Changes to a nanobody modelled against a Haloferacaceae HTH domain

The starting design was a nanobody of 117 residues, modelled against the helical surface of an HTH domain-containing protein from Haloferacaceae. The target sequence may represent just one domain of that protein.

Target: MTRNRDEEGKFTELTTSESVLKILENSDDPVMTATEIADKLDVSRDTVGRKLAQLAEVDKVGRKEVGARSVVWWIK

Starting design: QLQLVESGGGLVQAGGSLRLSCTASGSTNGMGWFRQGPGKEREFVAYIEVLLGTIYYADSVKGRFTISRDNAKNTLYLQMNSLKSEDTAVYYCAAAVLVGVRVYPVWGKGTRVTVSS

This is the structural model for those sequences.
Amino acid sequence: MTRNRDEEGKFTELTTSESVLKILENSDDPVMTATEIADKLDVSRDTVGRKLAQLAEVDKVGRKEVGARSVVWWIK
Amino acid sequence: QLQLVESGGGLVQAGGSLRLSCTASGSTNGMGWFRQGPGKEREFVAYIEVLLGTIYYADSVKGRFTISRDNAKNTLYLQMNSLKSEDTAVYYCAAAVLVGVRVYPVWGKGTRVTVSS
Repeated sequence: MTRNRDEEGKFTELTTSESVLKILENSDDPVMTATEIADKLDVSRDTVGRKLAQLAEVDKVGRKEVGARSVVWWIK
Repeated sequence: QLQLVESGGGLVQAGGSLRLSCTASGSTNGMGWFRQGPGKEREFVAYIEVLLGTIYYADSVKGRFTISRDNAKNTLYLQMNSLKSEDTAVYYCAAAVLVGVRVYPVWGKGTRVTVSS
């Protein structure tokens, strides 16, 4: 039972950055939170957060703090 | 359809080295290696993400295995050094294919590696 989930979970973790970009590209909203992206991908918020930070380092996404502990992201 | 062709498997003594190759027929969003040992679940070995260029290794192979890619040949390599009997497995090339917003694996047929004591 759990065998396929563990394998799929690892593959999903490794490929999350591409999916994050595609979600932002397809979004009706101009910005999204890490939580919103994580919910759509069914992966952890921490995983999405790490990938967003990496994408920002290479100027693929923008980042802005918009309140206490709230961050929004967008496709550049 | 994306096709993956692995080669380079074989029989090797413990402590030895082997290099696996995987040639892809088209573009991918990432490529890597998984393996399945006798009576075990398929497990992650190594991966290269195309978008970020990030390389990942399973803890059990860090320092011994090196993943690399030859862009001119569209070929992924796994250099396996200091092989142990625990490395005996069928090694599968995997490639990431984007469908909608999700990325799914495409698998090769696998190449067998046997490490003898």

Residues are numbered sequentially along each chain, without an antibody numbering scheme. Nothing was measured: the structures were predicted, and the effect of each change was inferred from how the modelled interface scored.

At the start, binder residues Phe34, Ala96, Val103 and Pro105 gathered around the target's Phe11, while Phe44, Tyr47 and Tyr56 covered its Leu14. The binder's Leu98 and Val101 rested on target Lys22. Salt bridges joined binder Arg42 to target Glu7, and binder Glu49 to target Lys51.

The first variant was Tyr47Trp, at a tyrosine that lay against the target's Leu14 and Thr15. Its predicted effect was positive, and it became the working design. The tryptophan touched target Phe11 and Leu14 and made a hydrogen bond to the Leu14 backbone. Its larger ring probably helped by spanning both hydrophobic side chains.

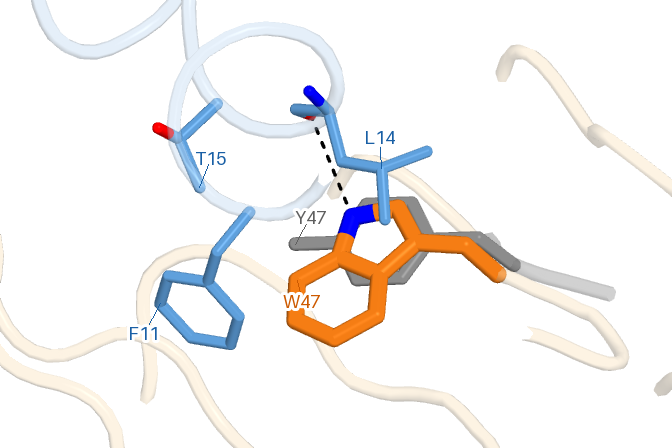
Tyr47Trp, with the old side chain in gray, the new one in orange, and target Phe11, Leu14 and Thr15 in blue. Only one of the repeated predictions is pictured each time, with dashes for its possible hydrogen bonds; the description keeps to bonds found in a majority of the models.

Next came Thr54Ser/Val103Thr. Binder Thr54 had no consistent partner, while Val103 sat against target Phe11 and Thr15. The pair scored above the working design, and both changes were carried forward. Ser54 also found no lasting contact, but Thr103 kept the valine's packing and added a hydrogen bond to target Thr15. A hydroxyl on a side chain of similar shape was a plausible benefit, although this variant alone could not separate the two changes.

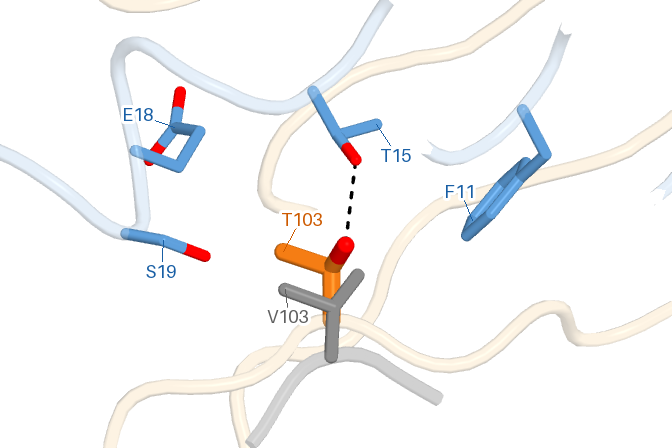
Val103Thr beside target Phe11, Thr15, Glu18 and Ser19.

Leu98Ser replaced the leucine resting on target Lys22. The predicted effect was strongly negative, and the leucine stayed. The variant could not be placed reliably on the target, so there were no contacts to read. Serine may have been too short and polar to cover the hydrocarbon stem of the lysine.

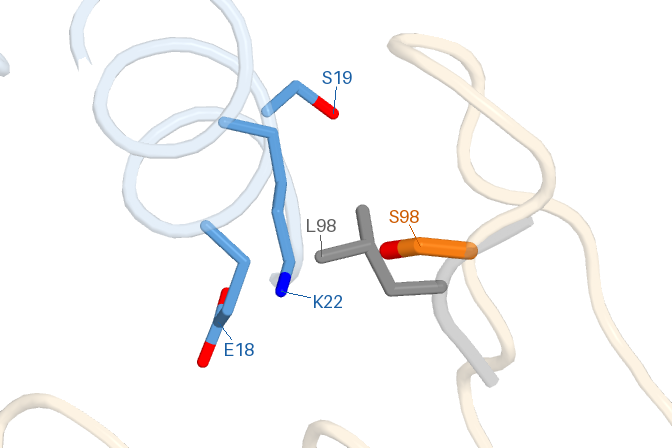
Leu98Ser with target Glu18, Ser19 and Lys22.

Thr103Pro changed the residue that touched target Phe11 and hydrogen-bonded to Thr15. It scored below the working design. Proline still met both residues but could not form that bond, and binder Asn29 lost its hydrogen bond to target Glu18. The missing hydroxyl was a likely cost, perhaps along with proline's constraint on the backbone.

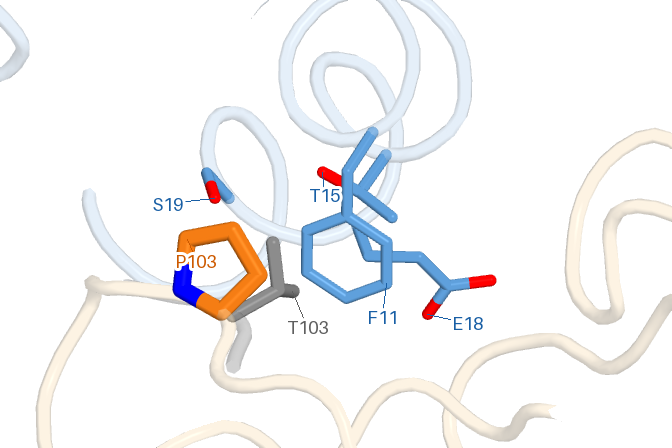
Thr103Pro with target Phe11, Thr15, Glu18 and Ser19.

In Glu49Lys/Val101Leu, the glutamate had paired with target Lys51, and the valine had touched target Lys22 and Ile23 while its backbone bonded to Ser19. This variant fell far below the working design and gave no dependable binding arrangement. Putting a lysine opposite a lysine plausibly turned attraction into repulsion, though the larger Leu101 may have contributed.

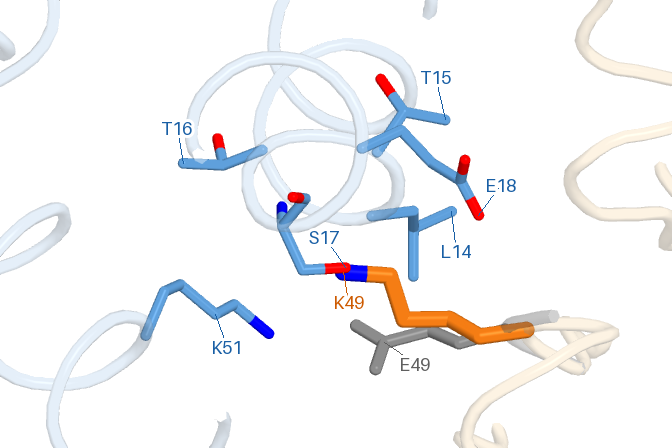
Glu49Lys, with the variant laid onto the earlier design's pose, near target Ser17, Glu18 and Lys51.

Ala96Val/Leu98Val altered the alanine against target Phe11 and the leucine against Lys22. The predicted effect was large and negative. Val96 additionally reached target Thr15, and Val98 touched Glu18, Ser19 and Lys22, but the bond from binder Val101 to target Ser19 disappeared. Either valine, being branched close to the backbone, might have shifted the binder's loop.

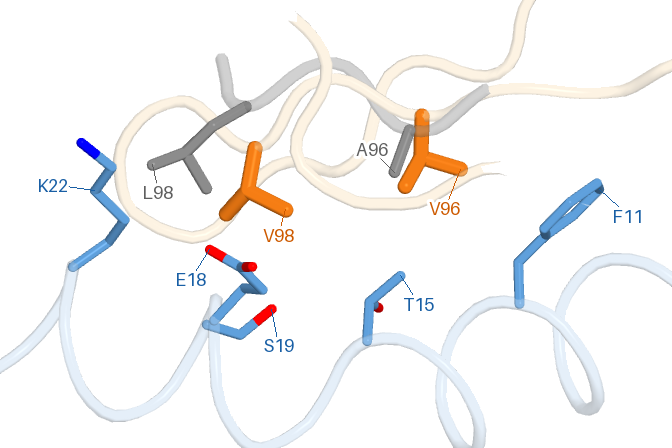
Ala96Val/Leu98Val among target Phe11, Thr15, Glu18, Ser19 and Lys22.

Tyr104Met exchanged a tyrosine that only grazed target Phe11. It scored far below the working design. Methionine made similarly little contact, while binder Leu51 left target Leu55 and binder Tyr56 lost its hydrogen bond to target Lys51. The local contacts did not explain so large an effect; the tyrosine may have supported the binder's own loop.

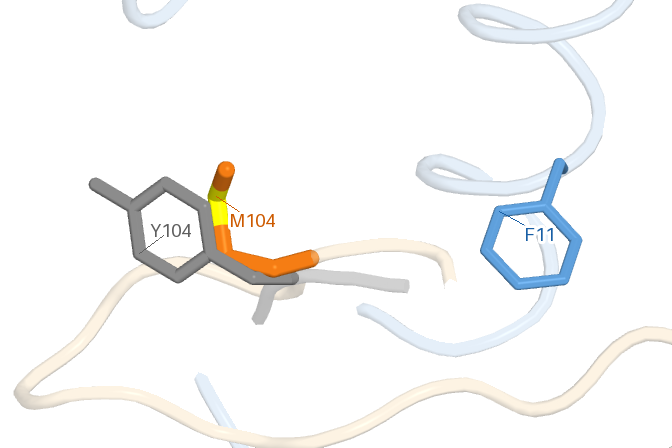
Tyr104Met near target Phe11.

Leu98Ile put an isomer in place of the leucine on target Lys22. The predicted effect was strongly negative. Isoleucine touched target Glu18, Ser19 and Lys22, but binder Ala96 came away from Phe11 and binder Val101 lost its bond to Ser19. That bond had also vanished in the variant carrying Val98, suggesting that branching next to the backbone fitted poorly here.

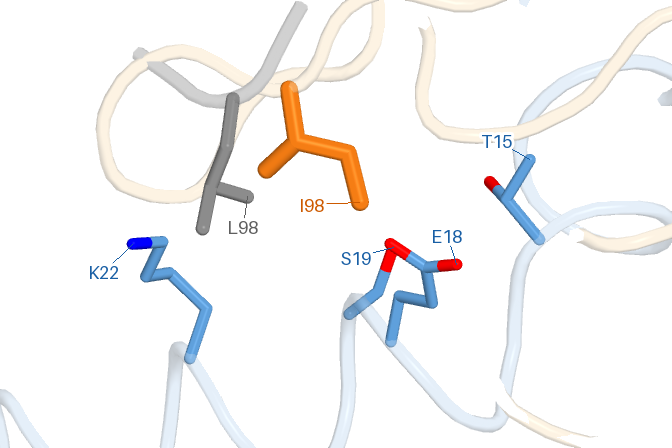
Leu98Ile with target Thr15, Glu18, Ser19 and Lys22.

Trp47Tyr restored the original residue where tryptophan now covered target Phe11, Leu14 and Thr15. The variant scored far below the working design, so Trp47 was retained. Tyrosine reached only Leu14 and Thr15, and binder Thr103 also lost touch with Phe11. This supported the idea that tryptophan's reach toward the target's aromatic ring mattered.

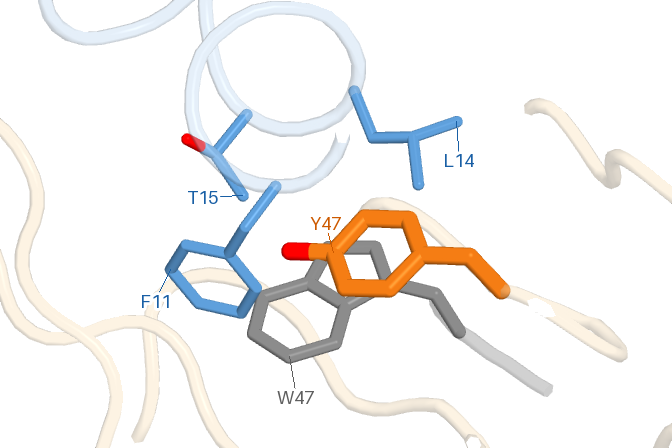
Trp47Tyr beside target Phe11, Leu14 and Thr15.

Leu51His/Thr103Arg changed a leucine lying against target Ser17, Glu18, Leu21 and Leu55, together with the threonine on Phe11 and Thr15. The predicted effect was negative. His51 hydrogen-bonded to Glu18 but gave up the other three partners, while Arg103 bonded to the backbone of target Leu41 and lost both the Phe11 contact and the Thr15 bond. The new polar contacts apparently did not repay these losses, though neither change was tested alone.

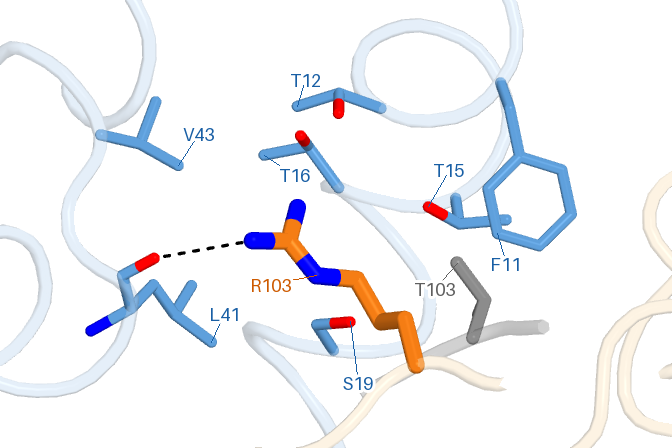
Thr103Arg with target residues including Phe11, Thr15 and Leu41.

Ala96Ile enlarged the small residue next to target Phe11. It scored far below the working design, and no trustworthy placement emerged. Taken with the earlier variant containing Val96, this suggested that there was little room here for more than a methyl group.

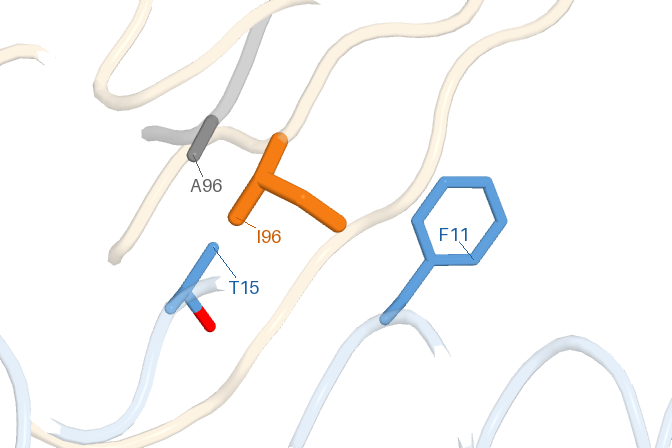
Ala96Ile beside target Phe11 and Thr15.

Thr103His put a ring where threonine had met target Phe11 and Thr15. A strongly negative predicted effect followed. Histidine touched both, extended to target Glu18 and Ser19, and hydrogen-bonded to Ser19. However, the Thr15 bond was gone, as was the bond from binder Tyr56 to target Lys51. Wider contact seemed a poor substitute for threonine's particular fit.

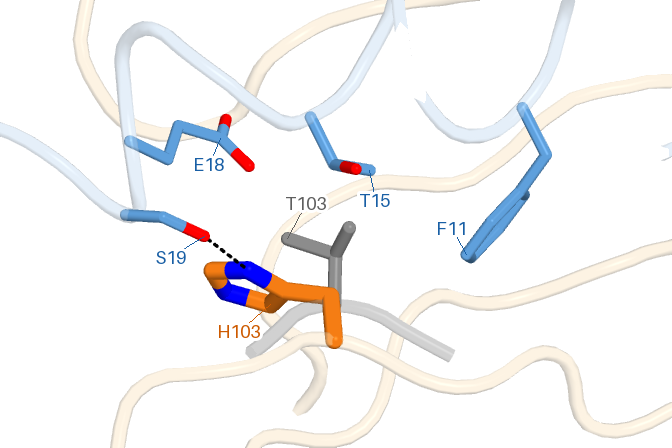
Thr103His with target Phe11, Thr15, Glu18 and Ser19.

Thr103Val returned the original residue to that spot on target Phe11 and Thr15, leaving binder Ser54 in place. It scored below the working design. Valine kept both contacts without the hydrogen bond, and binder Trp47 lost contact with Thr15. Because valine and threonine are so alike in shape, this comparison pointed to the hydroxyl as the useful feature.

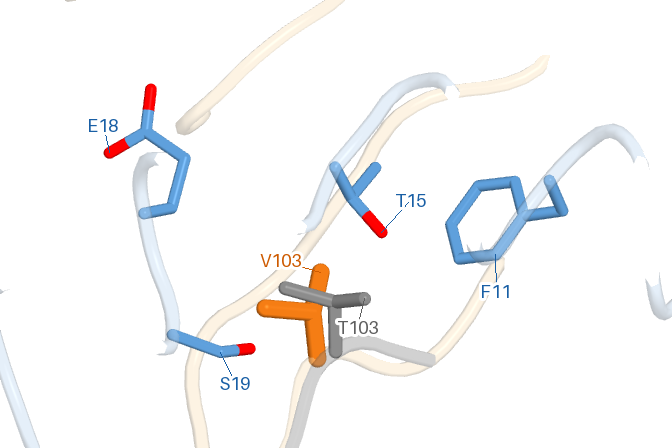
Thr103Val beside target Phe11, Thr15, Glu18 and Ser19.

Gly100Ala/Thr103Phe replaced a glycine that brushed target Lys22 and the threonine bonded to Thr15. Its predicted effect was negative. Ala100 only skimmed target Asn26, while Phe103 spread over Phe11, Thr15, Glu18 and Ser19 with no hydrogen bond. The salt bridge from binder Glu49 to target Lys51 was also lost. Added bulk may have displaced the binder, though the share of each change was unclear.

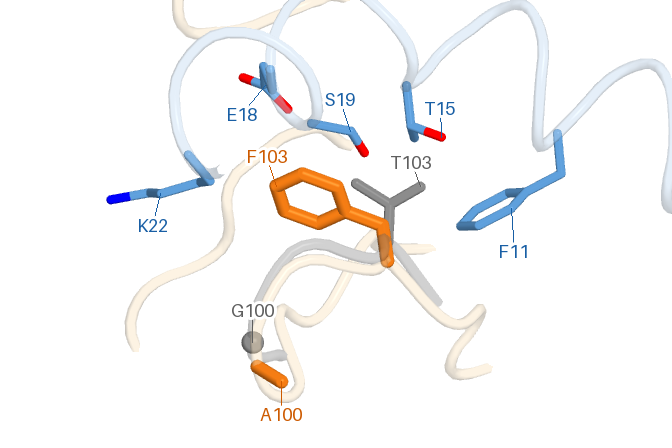
Gly100Ala/Thr103Phe among target Phe11, Thr15, Glu18, Ser19 and Lys22.

Val50Asn changed a residue in only marginal contact with target Glu18. The variant scored above the working design and took its place. Asparagine remained just as marginal, and binder Leu51 lost its contact with target Leu55, so the contacts did not account for the gain.

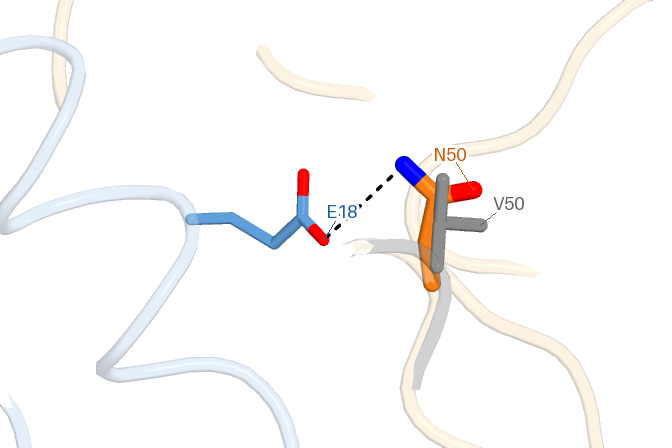
Val50Asn near target Glu18.

With Asn50 in the binder, Thr103Val again removed the hydroxyl bonded to target Thr15. This time the predicted effect was strongly negative. Valine still touched target Phe11 and Thr15, but binder Phe34 left Glu7, Trp47 left Thr15, and Val101 lost its bond to Ser19. The threonine may therefore have helped seat other parts of the interface.

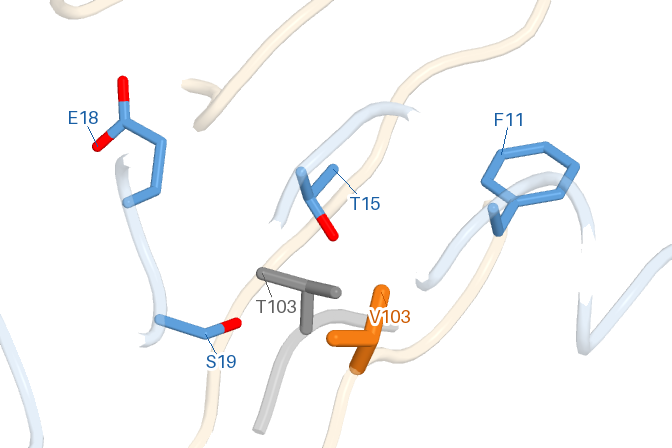
Thr103Val with target Phe11, Thr15, Glu18 and Ser19.

Leu51Tyr/Thr103Val combined that same change with one at the leucine now touching target Glu18, Leu21 and Lys60. The pair scored below the working design. Tyr51 kept the backbone bond to Glu18 and lay against Leu21, Leu55 and Lys60, while Val103 again lacked the Thr15 bond. The drop was smaller than with Thr103Val alone, so tyrosine may have compensated in part, but it was never tried by itself.

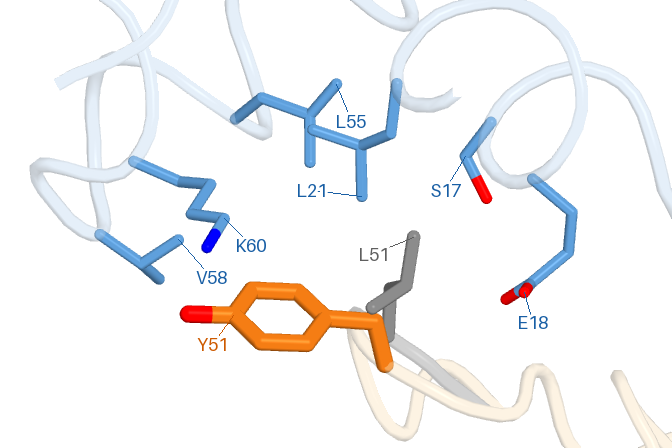
Leu51Tyr with target residues including Glu18, Leu21, Leu55 and Lys60.

The best design overall carried Tyr47Trp/Val50Asn/Thr54Ser/Val103Thr. It scored far above the starting design, and its interface was predicted with moderate confidence.

Final design: QLQLVESGGGLVQAGGSLRLSCTASGSTNGMGWFRQGPGKEREFVAWIENLLGSIYYADSVKGRFTISRDNAKNTLYLQMNSLKSEDTAVYYCAAAVLVGVRTYPVWGKGTRVTVSS

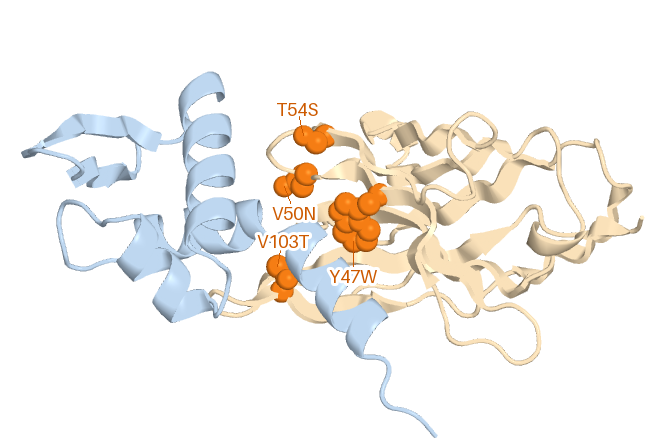
The final complex, with the target in pale blue, the binder in pale orange, and the side chains that differ from the start as orange spheres.

The predictions favored a binder that covered the target's Phe11, Leu14 and Thr15 with closely fitted side chains: a broad tryptophan at 47, a small alanine at 96, and a threonine at 103 that could both pack and hydrogen-bond. Further along, they favored binder Leu98 against target Lys22, with the Val101 backbone bonded to Ser19. Binder Asn50 and Tyr104 were preferred despite little direct contact, while Ser54 had no demonstrated benefit of its own. Paired changes suggested, less firmly, keeping an acidic residue at binder position 49 opposite target Lys51 and a largely hydrophobic one at position 51 near target Leu21.

The predictions disfavored extra bulk at binder position 96, a short polar side chain or branching next to the backbone at 98, and every replacement tried for Thr103, even those that touched more of the target.